The target is an Abi-like protein from Bacteroidales.

Target sequence: MTKTATTIDEQIDLLKERGLTIQDEHKAREILLDIGYYRLGFYLFPFEKSFPNLSNRTHDYFPGATFEDAVNLYYFDFDLRLLLLRYLTRIEIAFCTALVYNLSNKYNSNSGYSENS

Starting binder sequence: MSRRGGAVSLEDIEEMLEKVARAFEEAGFSASEREEAEPIISAATAHFRGFLADNVREGSVELALRYTYVFLAKLEPLIRVFAELVRERRRRR

Modelled complex:
């Protein structure tokens, strides 16, 4: 089980105790409710004093780190994944097209579409 | 050393760049596969450059270095995933 504060208020209190600045607490509550504390934790880690070291984590944040810095990183990662998905989908389509043409040319036939398997 | 004091150093960035370079080298892309990969890497890099411009407060080198480290840490496995997709395409039945 992950270490968690169970309520939004407890989560905010814990982050502040660890040295994180929260510039807009009302907005932070909305974001915690929407994204979830556990998931956001992956984006809070880069702002810990120990980062990038994975061993002996202190969980305290570097001076000046903000909750909003982590949220920015979360949305960056989300948008990056969407961008990359578009490129990867185009690669798969091109691959399937090339396979169909190769099968058609090899057997001089109309069959040879890519298949699920 | 200085990394243990909680700051991302230029040496940390150099280590991540080397990991990215190694991932690309180990992928073993053909010339045409490299041409396929380059637009993807370029798009990811351009996206990251825009993010830095929009989200790093003026003078915050530490924030910029931490963001850069995270980006490179994501870029390295991206190259390896792309390499696996290319290998699967070659082996498709």
């Amino acid at each position: 089980m992950t270490k968690t504060a169970t309520t939004i208020d407890e989560q905010i209190d814990l982050l502040k105790e660890r040295g994180l600045t929260i510039q807009d607490e009302h907005k932070a509550r909305e974001i915690l409710l929407d994204i979830g504390y556990y998931r956001l934790g992956f984006y809070l880690f880069p702002f810990e004093k120990s980062f990038p070291n994975l061993s002996n984590r202190t969980h305290d944040y570097f001076p000046g780190a903000t909750f909003e810095d982590a949220v920015n990183l979360y949305y960056f990662d989300f948008d990056l994944r969407l961008l990359l998905l578009r490129y990867l989908t185009r690669i798969e389509i091109a691959f399937c097209t090339a396979l169909v043409y190769n099968l058609s040319n090899k057997y001089n036939s109309n069959s040879g579409y890519s298949e699920n398997s | 050393m200085s990394r243990r004091g909680g700051a991302v150093s230029l040496e940390d960035i150099e280590e991540m760049l080397e990991k990215v370079a190694r991932a690309f080298e180990e992928a073993g892309f053909s010339a045409s596969e490299r041409e396929e990969a380059e637009p993807i890497i370029s798009a990811a890099t351009a996206h990251f450059r825009g993010f830095l411009a929009d989200n790093v407060r003026e003078g915050s080198v530490e924030l910029a270095l931490r963001y850069t480290y995270v980006f490179l840490a994501k870029l390295e496995p991206l190259i390896r995933v792309f390499a696996e997709l290319v290998r699967e395409r070659r082996r498709r039945r």

All structures here are computed, and the effects on binding are estimates drawn from them, untested by experiment.

## Mutant 1: R66Q

R66Q is flagged for a large predicted loss of affinity against the reference, the best design so far, which at this point is the starting binder. Arg66, in binder helix 3, hydrogen-bonds to the backbone of target Pro46 and Glu48 and lies against target Phe47 and Phe62. The mutant yields no reliable bound structure. Glutamine is shorter and uncharged, and probably cannot both reach the backbone and cover the rings.

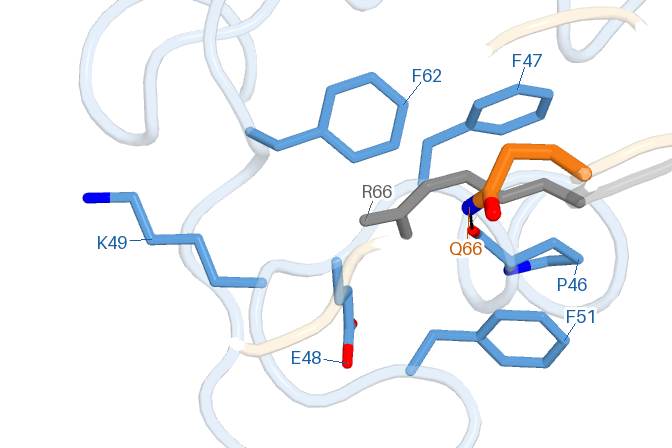
R66Q near target Pro46, Phe47, Glu48 and Phe62, with the old side chain in gray, the new one in orange and target residues in blue. The close-ups each come from a single predicted structure, whose polar contacts are dashed; the text counts only contacts that most of the models share.

## Mutant 2: H47L

H47L renders the binder more potent in the prediction, and the mutant becomes the reference. His47, in binder helix 2, hydrogen-bonds to the backbone of target Phe76 and contacts Phe76, Leu80 and Leu83. Leucine gives up the hydrogen bond, keeps the packing and also reaches target Asp79. A nonpolar side chain plausibly suits this largely hydrophobic stretch of target helix.

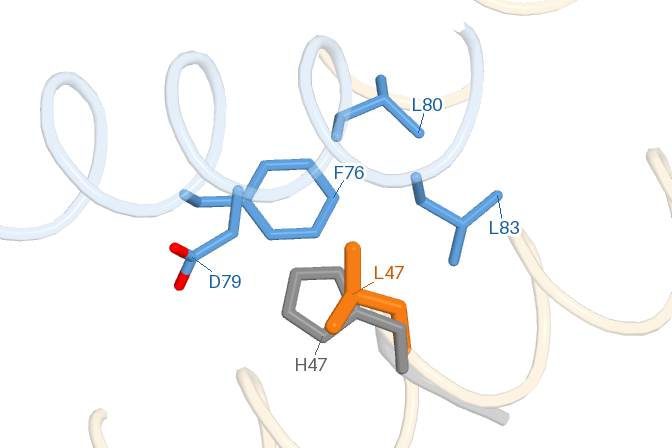
H47L beside target Phe76, Asp79, Leu80 and Leu83.

## Mutant 3: D12E

The computed effect of D12E on binding is neutral, so it is not kept. Asp12, in binder helix 1, only grazes target Pro52, whereas the longer glutamate rests against it. Binder Ile40 also picks up target Ile91, but neither addition brings an evident benefit.

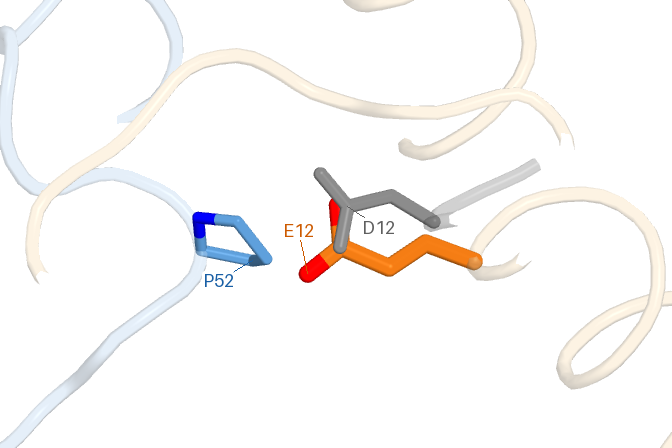
D12E beside target Pro52.

## Mutant 4: Y67K

Against the reference, Y67K is predicted to leave a much poorer binder. Tyr67, in binder helix 3, sits against target Phe47 and Leu73 and hydrogen-bonds to the backbone of target Asp69. With lysine, the binder cannot be placed on the target with confidence. A flexible, charged chain is probably a poor substitute for a ring that fills a hydrophobic site.

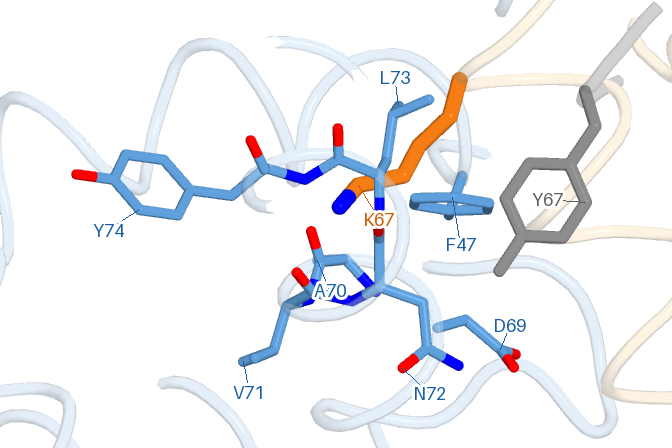
Y67K, laid onto the earlier design's pose, near target Phe47, Asp69 and Leu73.

## Mutant 5: L47N

With L47N, the modeled hold on the target loosens sharply. Binder Leu47 contacts target Phe76, Asp79, Leu80 and Leu83, while the asparagine mutant has no dependable binding mode. Histidine is tolerated here, so polarity alone is an unlikely cause. Asparagine may be both too small and too polar to cover this surface.

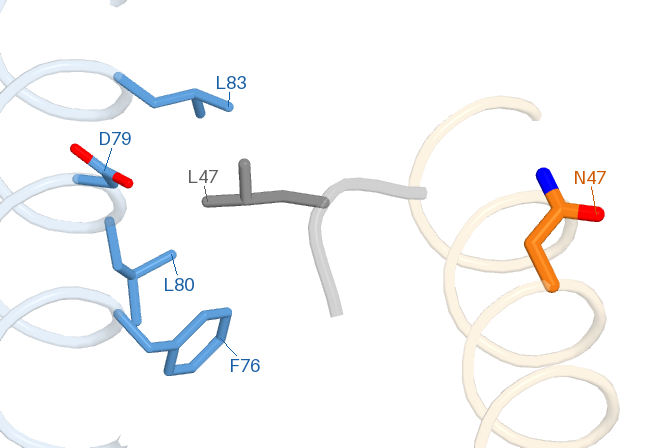
L47N, laid onto the earlier design's pose, near target Phe76, Asp79, Leu80 and Leu83.

## Mutant 6: L17R and E35A

With L17R and E35A, the predicted association with the target improves, and both mutations join H47L in the reference. Neither binder position 17 in helix 1 nor position 35 in helix 2 touches the target consistently, before or after. The contacts therefore do not explain the gain. An effect on the binder's own fold or net charge is possible, and neither mutation can be credited alone.

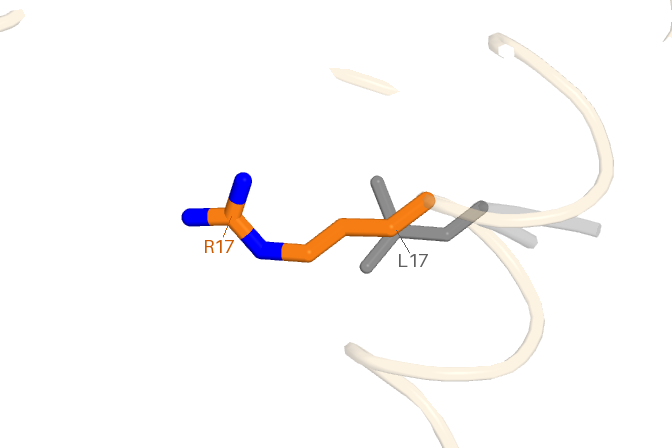
L17R, with no target residue close enough to be drawn.

## Mutant 7: N55M and R57Q

N55M with R57Q is flagged for a large predicted loss of affinity. Asn55, in binder helix 2, contacts and hydrogen-bonds to target Asn72. Arg57, in the following binder loop, forms a salt bridge with target Asp69 and a hydrogen bond to the backbone of target Gly64. No trustworthy complex emerges for the mutant. Methionine lacks the amide and glutamine lacks the charge, so disruption of this polar cluster is a likely cause, although the share of each is unknown.

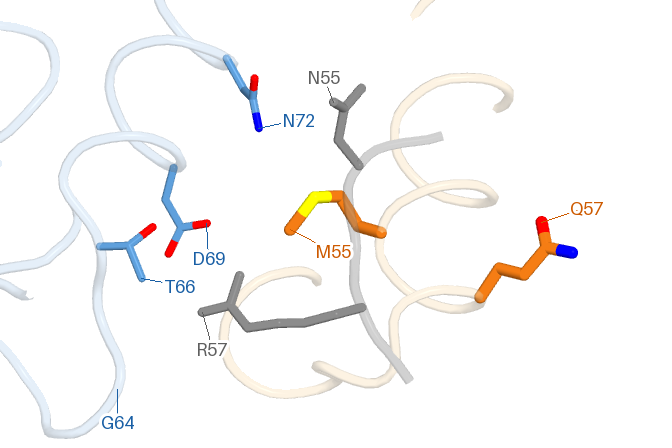
R57Q and N55M, laid onto the earlier design's pose, near target Gly64, Thr66, Asp69 and Asn72.

## Mutant 8: L47M and E62K

L47M and E62K together render the binder less potent in the model. Binder Met47 meets the same target residues as leucine, and Lys62 in binder helix 3 lies against target Phe62, as glutamate does. Elsewhere, binder Leu85 replaces binder Arg89 against target Phe95, and binder Pro77 reaches target Lys106. These shifts do not clearly account for the loss, which could stem from the more flexible methionine, the charge reversal or both.

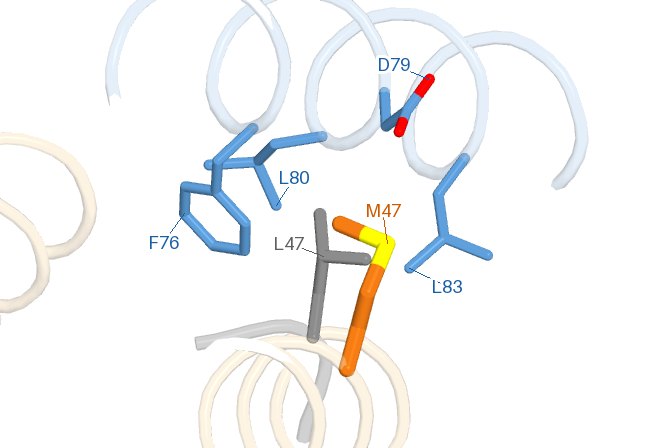
L47M beside target Phe76, Asp79, Leu80 and Leu83.

## Mutant 9: E62R

The computed effect of E62R on binding is a reduction. The new arginine keeps the contact with target Phe62, but nearby binder Arg66 trades its packing on target Phe47 for target Phe51. Glu62 sits about one helical turn from Arg66 and may help position it, whereas a positive charge would repel it. This inference also fits the predicted loss in the mutant carrying E62K.

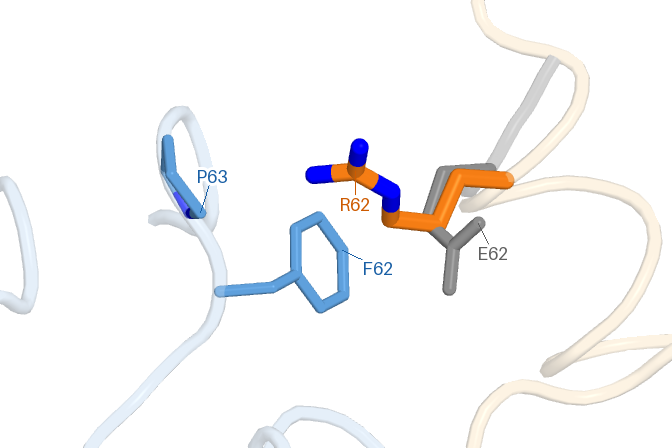
E62R beside target Phe62 and Pro63.

## Mutant 10: R57Q and V70A

Against the reference, R57Q with V70A is predicted to leave a far poorer binder. Binder Gln57 has no lasting contact with the target, so the arginine's links to target Asp69 and Gly64 are gone. Ala70, in binder helix 3, still touches target Pro46 and Leu73, though with less bulk than valine. Both mutants carrying R57Q fare very poorly, which points toward Arg57, but neither isolates it.

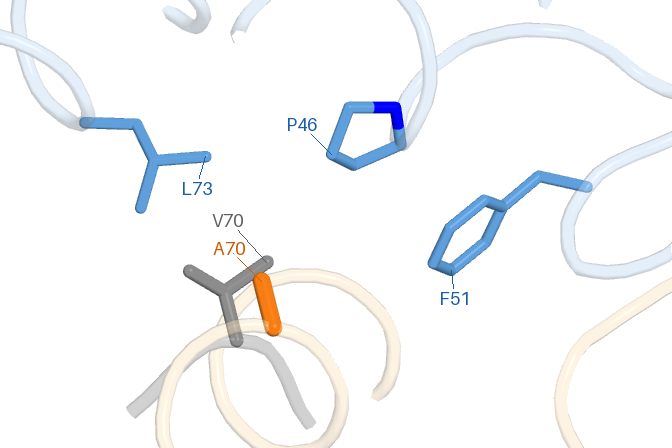
V70A near target Pro46, Phe51 and Leu73.

## Mutant 11: I40L and A43P

With I40L and A43P, the predicted hold on the target loosens. In binder helix 2, Leu40 keeps isoleucine's contact with target Tyr87 and adds target Leu84, while Pro43 keeps alanine's contact with target Leu83 but loses Tyr87. Binder Glu36, Pro39 and Phe82 now engage Tyr87, and binder Leu47 loses Leu83. Proline may distort the helix and shift its packing, though a contribution from I40L cannot be excluded.

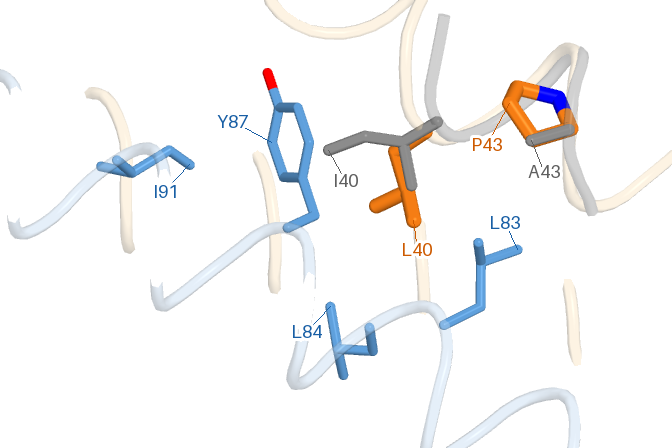
I40L and A43P near target Leu83, Leu84, Tyr87 and Ile91.

## Mutant 12: F51N

With F51N, the modeled association deteriorates markedly. The binder's Phe51, in helix 2, spans target Asn72 and Phe76. Asparagine retains only Phe76, and binder Leu47 loses target Leu83. The small amide probably cannot replace the ring's broad nonpolar surface, and the neighboring packing appears to suffer with it.

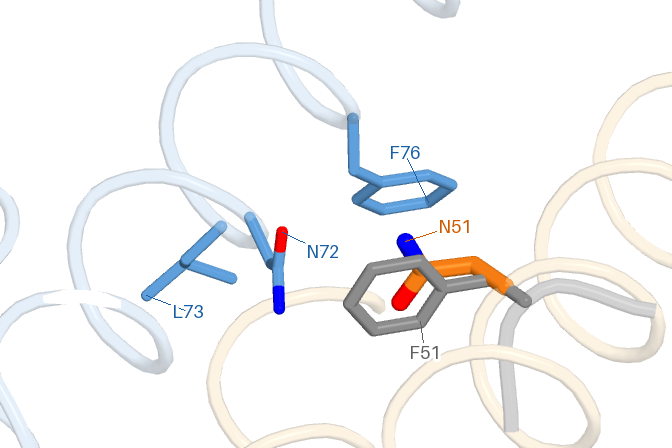
F51N near target Asn72, Leu73 and Phe76.

## Mutant 13: F48L

F48L is flagged for a predicted loss of affinity. Phenylalanine and leucine at this position in binder helix 2 both contact target Phe76, and in the mutant binder Phe71 also reaches target Leu80. Since no contact disappears, the explanation is tentative: the larger, flat ring may fit against Phe76 better than a branched chain does.

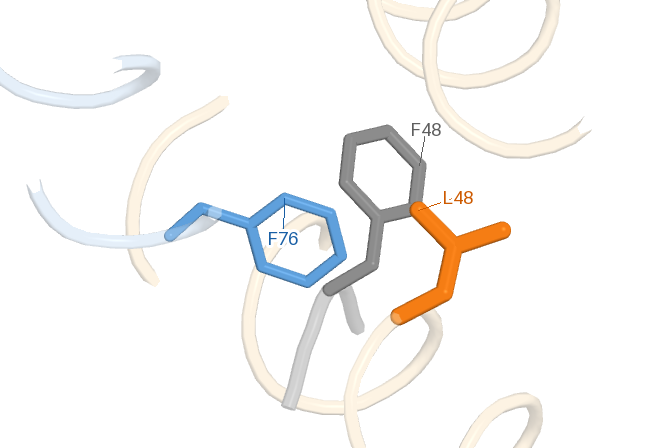
F48L beside target Phe76.

## Mutant 14: Y69F

Y69F renders the binder neither more nor less potent in the prediction, and it is not kept. Either ring at this position in binder helix 3 lies against the target's Phe51 and Pro52. The tyrosine hydroxyl forms no hydrogen bond to the target and appears dispensable.

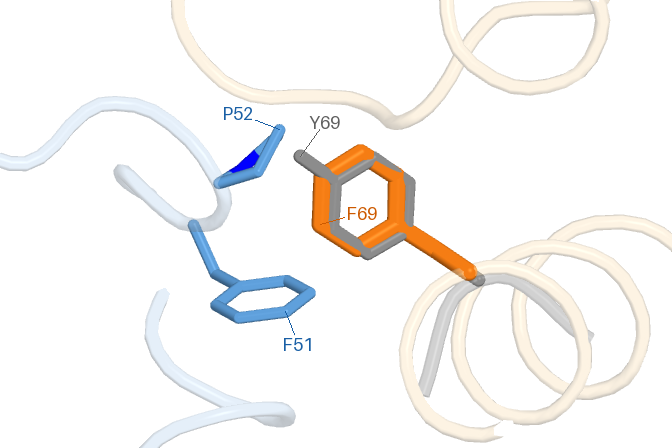
Y69F beside target Phe51 and Pro52.

## Mutant 15: A31P and L47H

The computed effect of A31P with L47H is neutral, and the reference stands. Position 31, in binder helix 2, has no persistent target contact as alanine or proline. Binder His47 regains the hydrogen bond to the backbone of target Phe76 and contacts Phe76 and Leu80, but lacks leucine's reach to Asp79 and Leu83. The earlier advantage of leucine may thus depend on the surrounding sequence, or A31P may offset its removal.

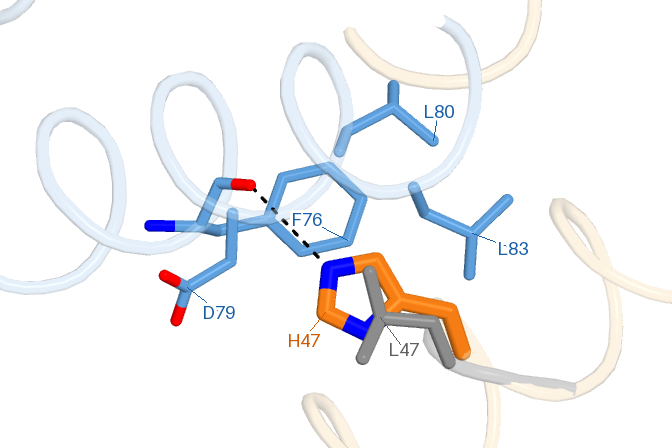
L47H beside target Phe76, Asp79, Leu80 and Leu83.

## Mutant 16: F71Y and R92K

Against the reference, F71Y with R92K is predicted to leave binding about unchanged, and neither is kept. Both positions lie in binder helix 3. Tyr71 preserves phenylalanine's contact with target Phe76, while Lys92 does not sustain arginine's contact with target Phe95. Unless the two effects cancel, the added hydroxyl is tolerated and the Arg92 contact contributes little.

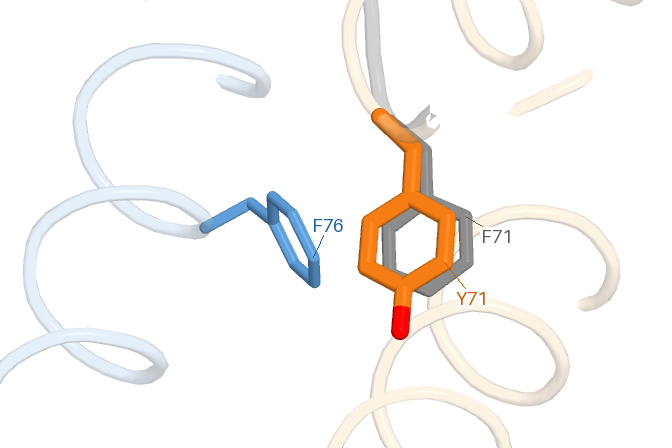
F71Y beside target Phe76.

## Final design

The best design overall is mutant 6, which carries H47L, L17R and E35A. It is predicted to bind far better than the starting binder, and its interface is modeled with confidence.

Final binder sequence: MSRRGGAVSLEDIEEMREKVARAFEEAGFSASERAEAEPIISAATALFRGFLADNVREGSVELALRYTYVFLAKLEPLIRVFAELVRERRRRR

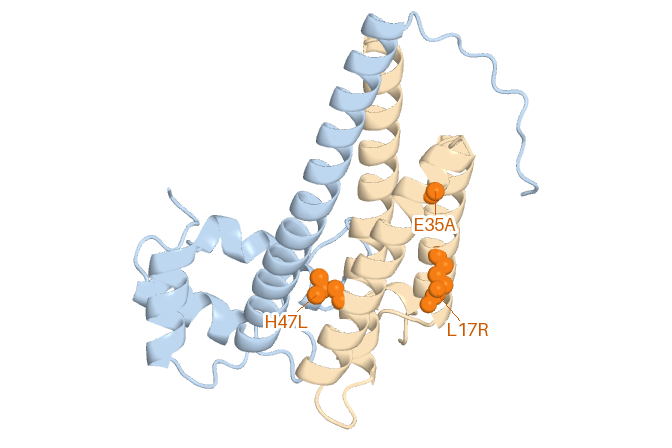
The whole final complex, with the target in pale blue, the binder in pale orange and the side chains that differ from the start as orange spheres.

## What the predictions favor

The predictions favor hydrophobic cover of the target helix around Phe76, Leu80 and Leu83, with aromatic rings at binder positions 48 and 51. Leucine is preferred at binder position 47, although histidine can serve. Near target Phe47, they favor binder Tyr67 and Arg66, which combine broad packing with hydrogen bonds to the target backbone, and an acidic rather than basic residue at binder position 62.

Evidence from paired mutations also supports keeping binder Arg57 opposite target Asp69, binder Asn55 opposite target Asn72, and the nonpolar Ile40, Ala43 and Val70. Arg17 and Ala35 are favored as a pair, despite lacking steady target contacts. Binder positions 12, 69, 71 and 92 appear to accept conservative changes.

The changes to avoid are small polar residues at binder positions 47 and 51, leucine at 48, glutamine at 66, lysine at 67, a positive charge at 62 and, less certainly, glutamine at 57 and proline at 43.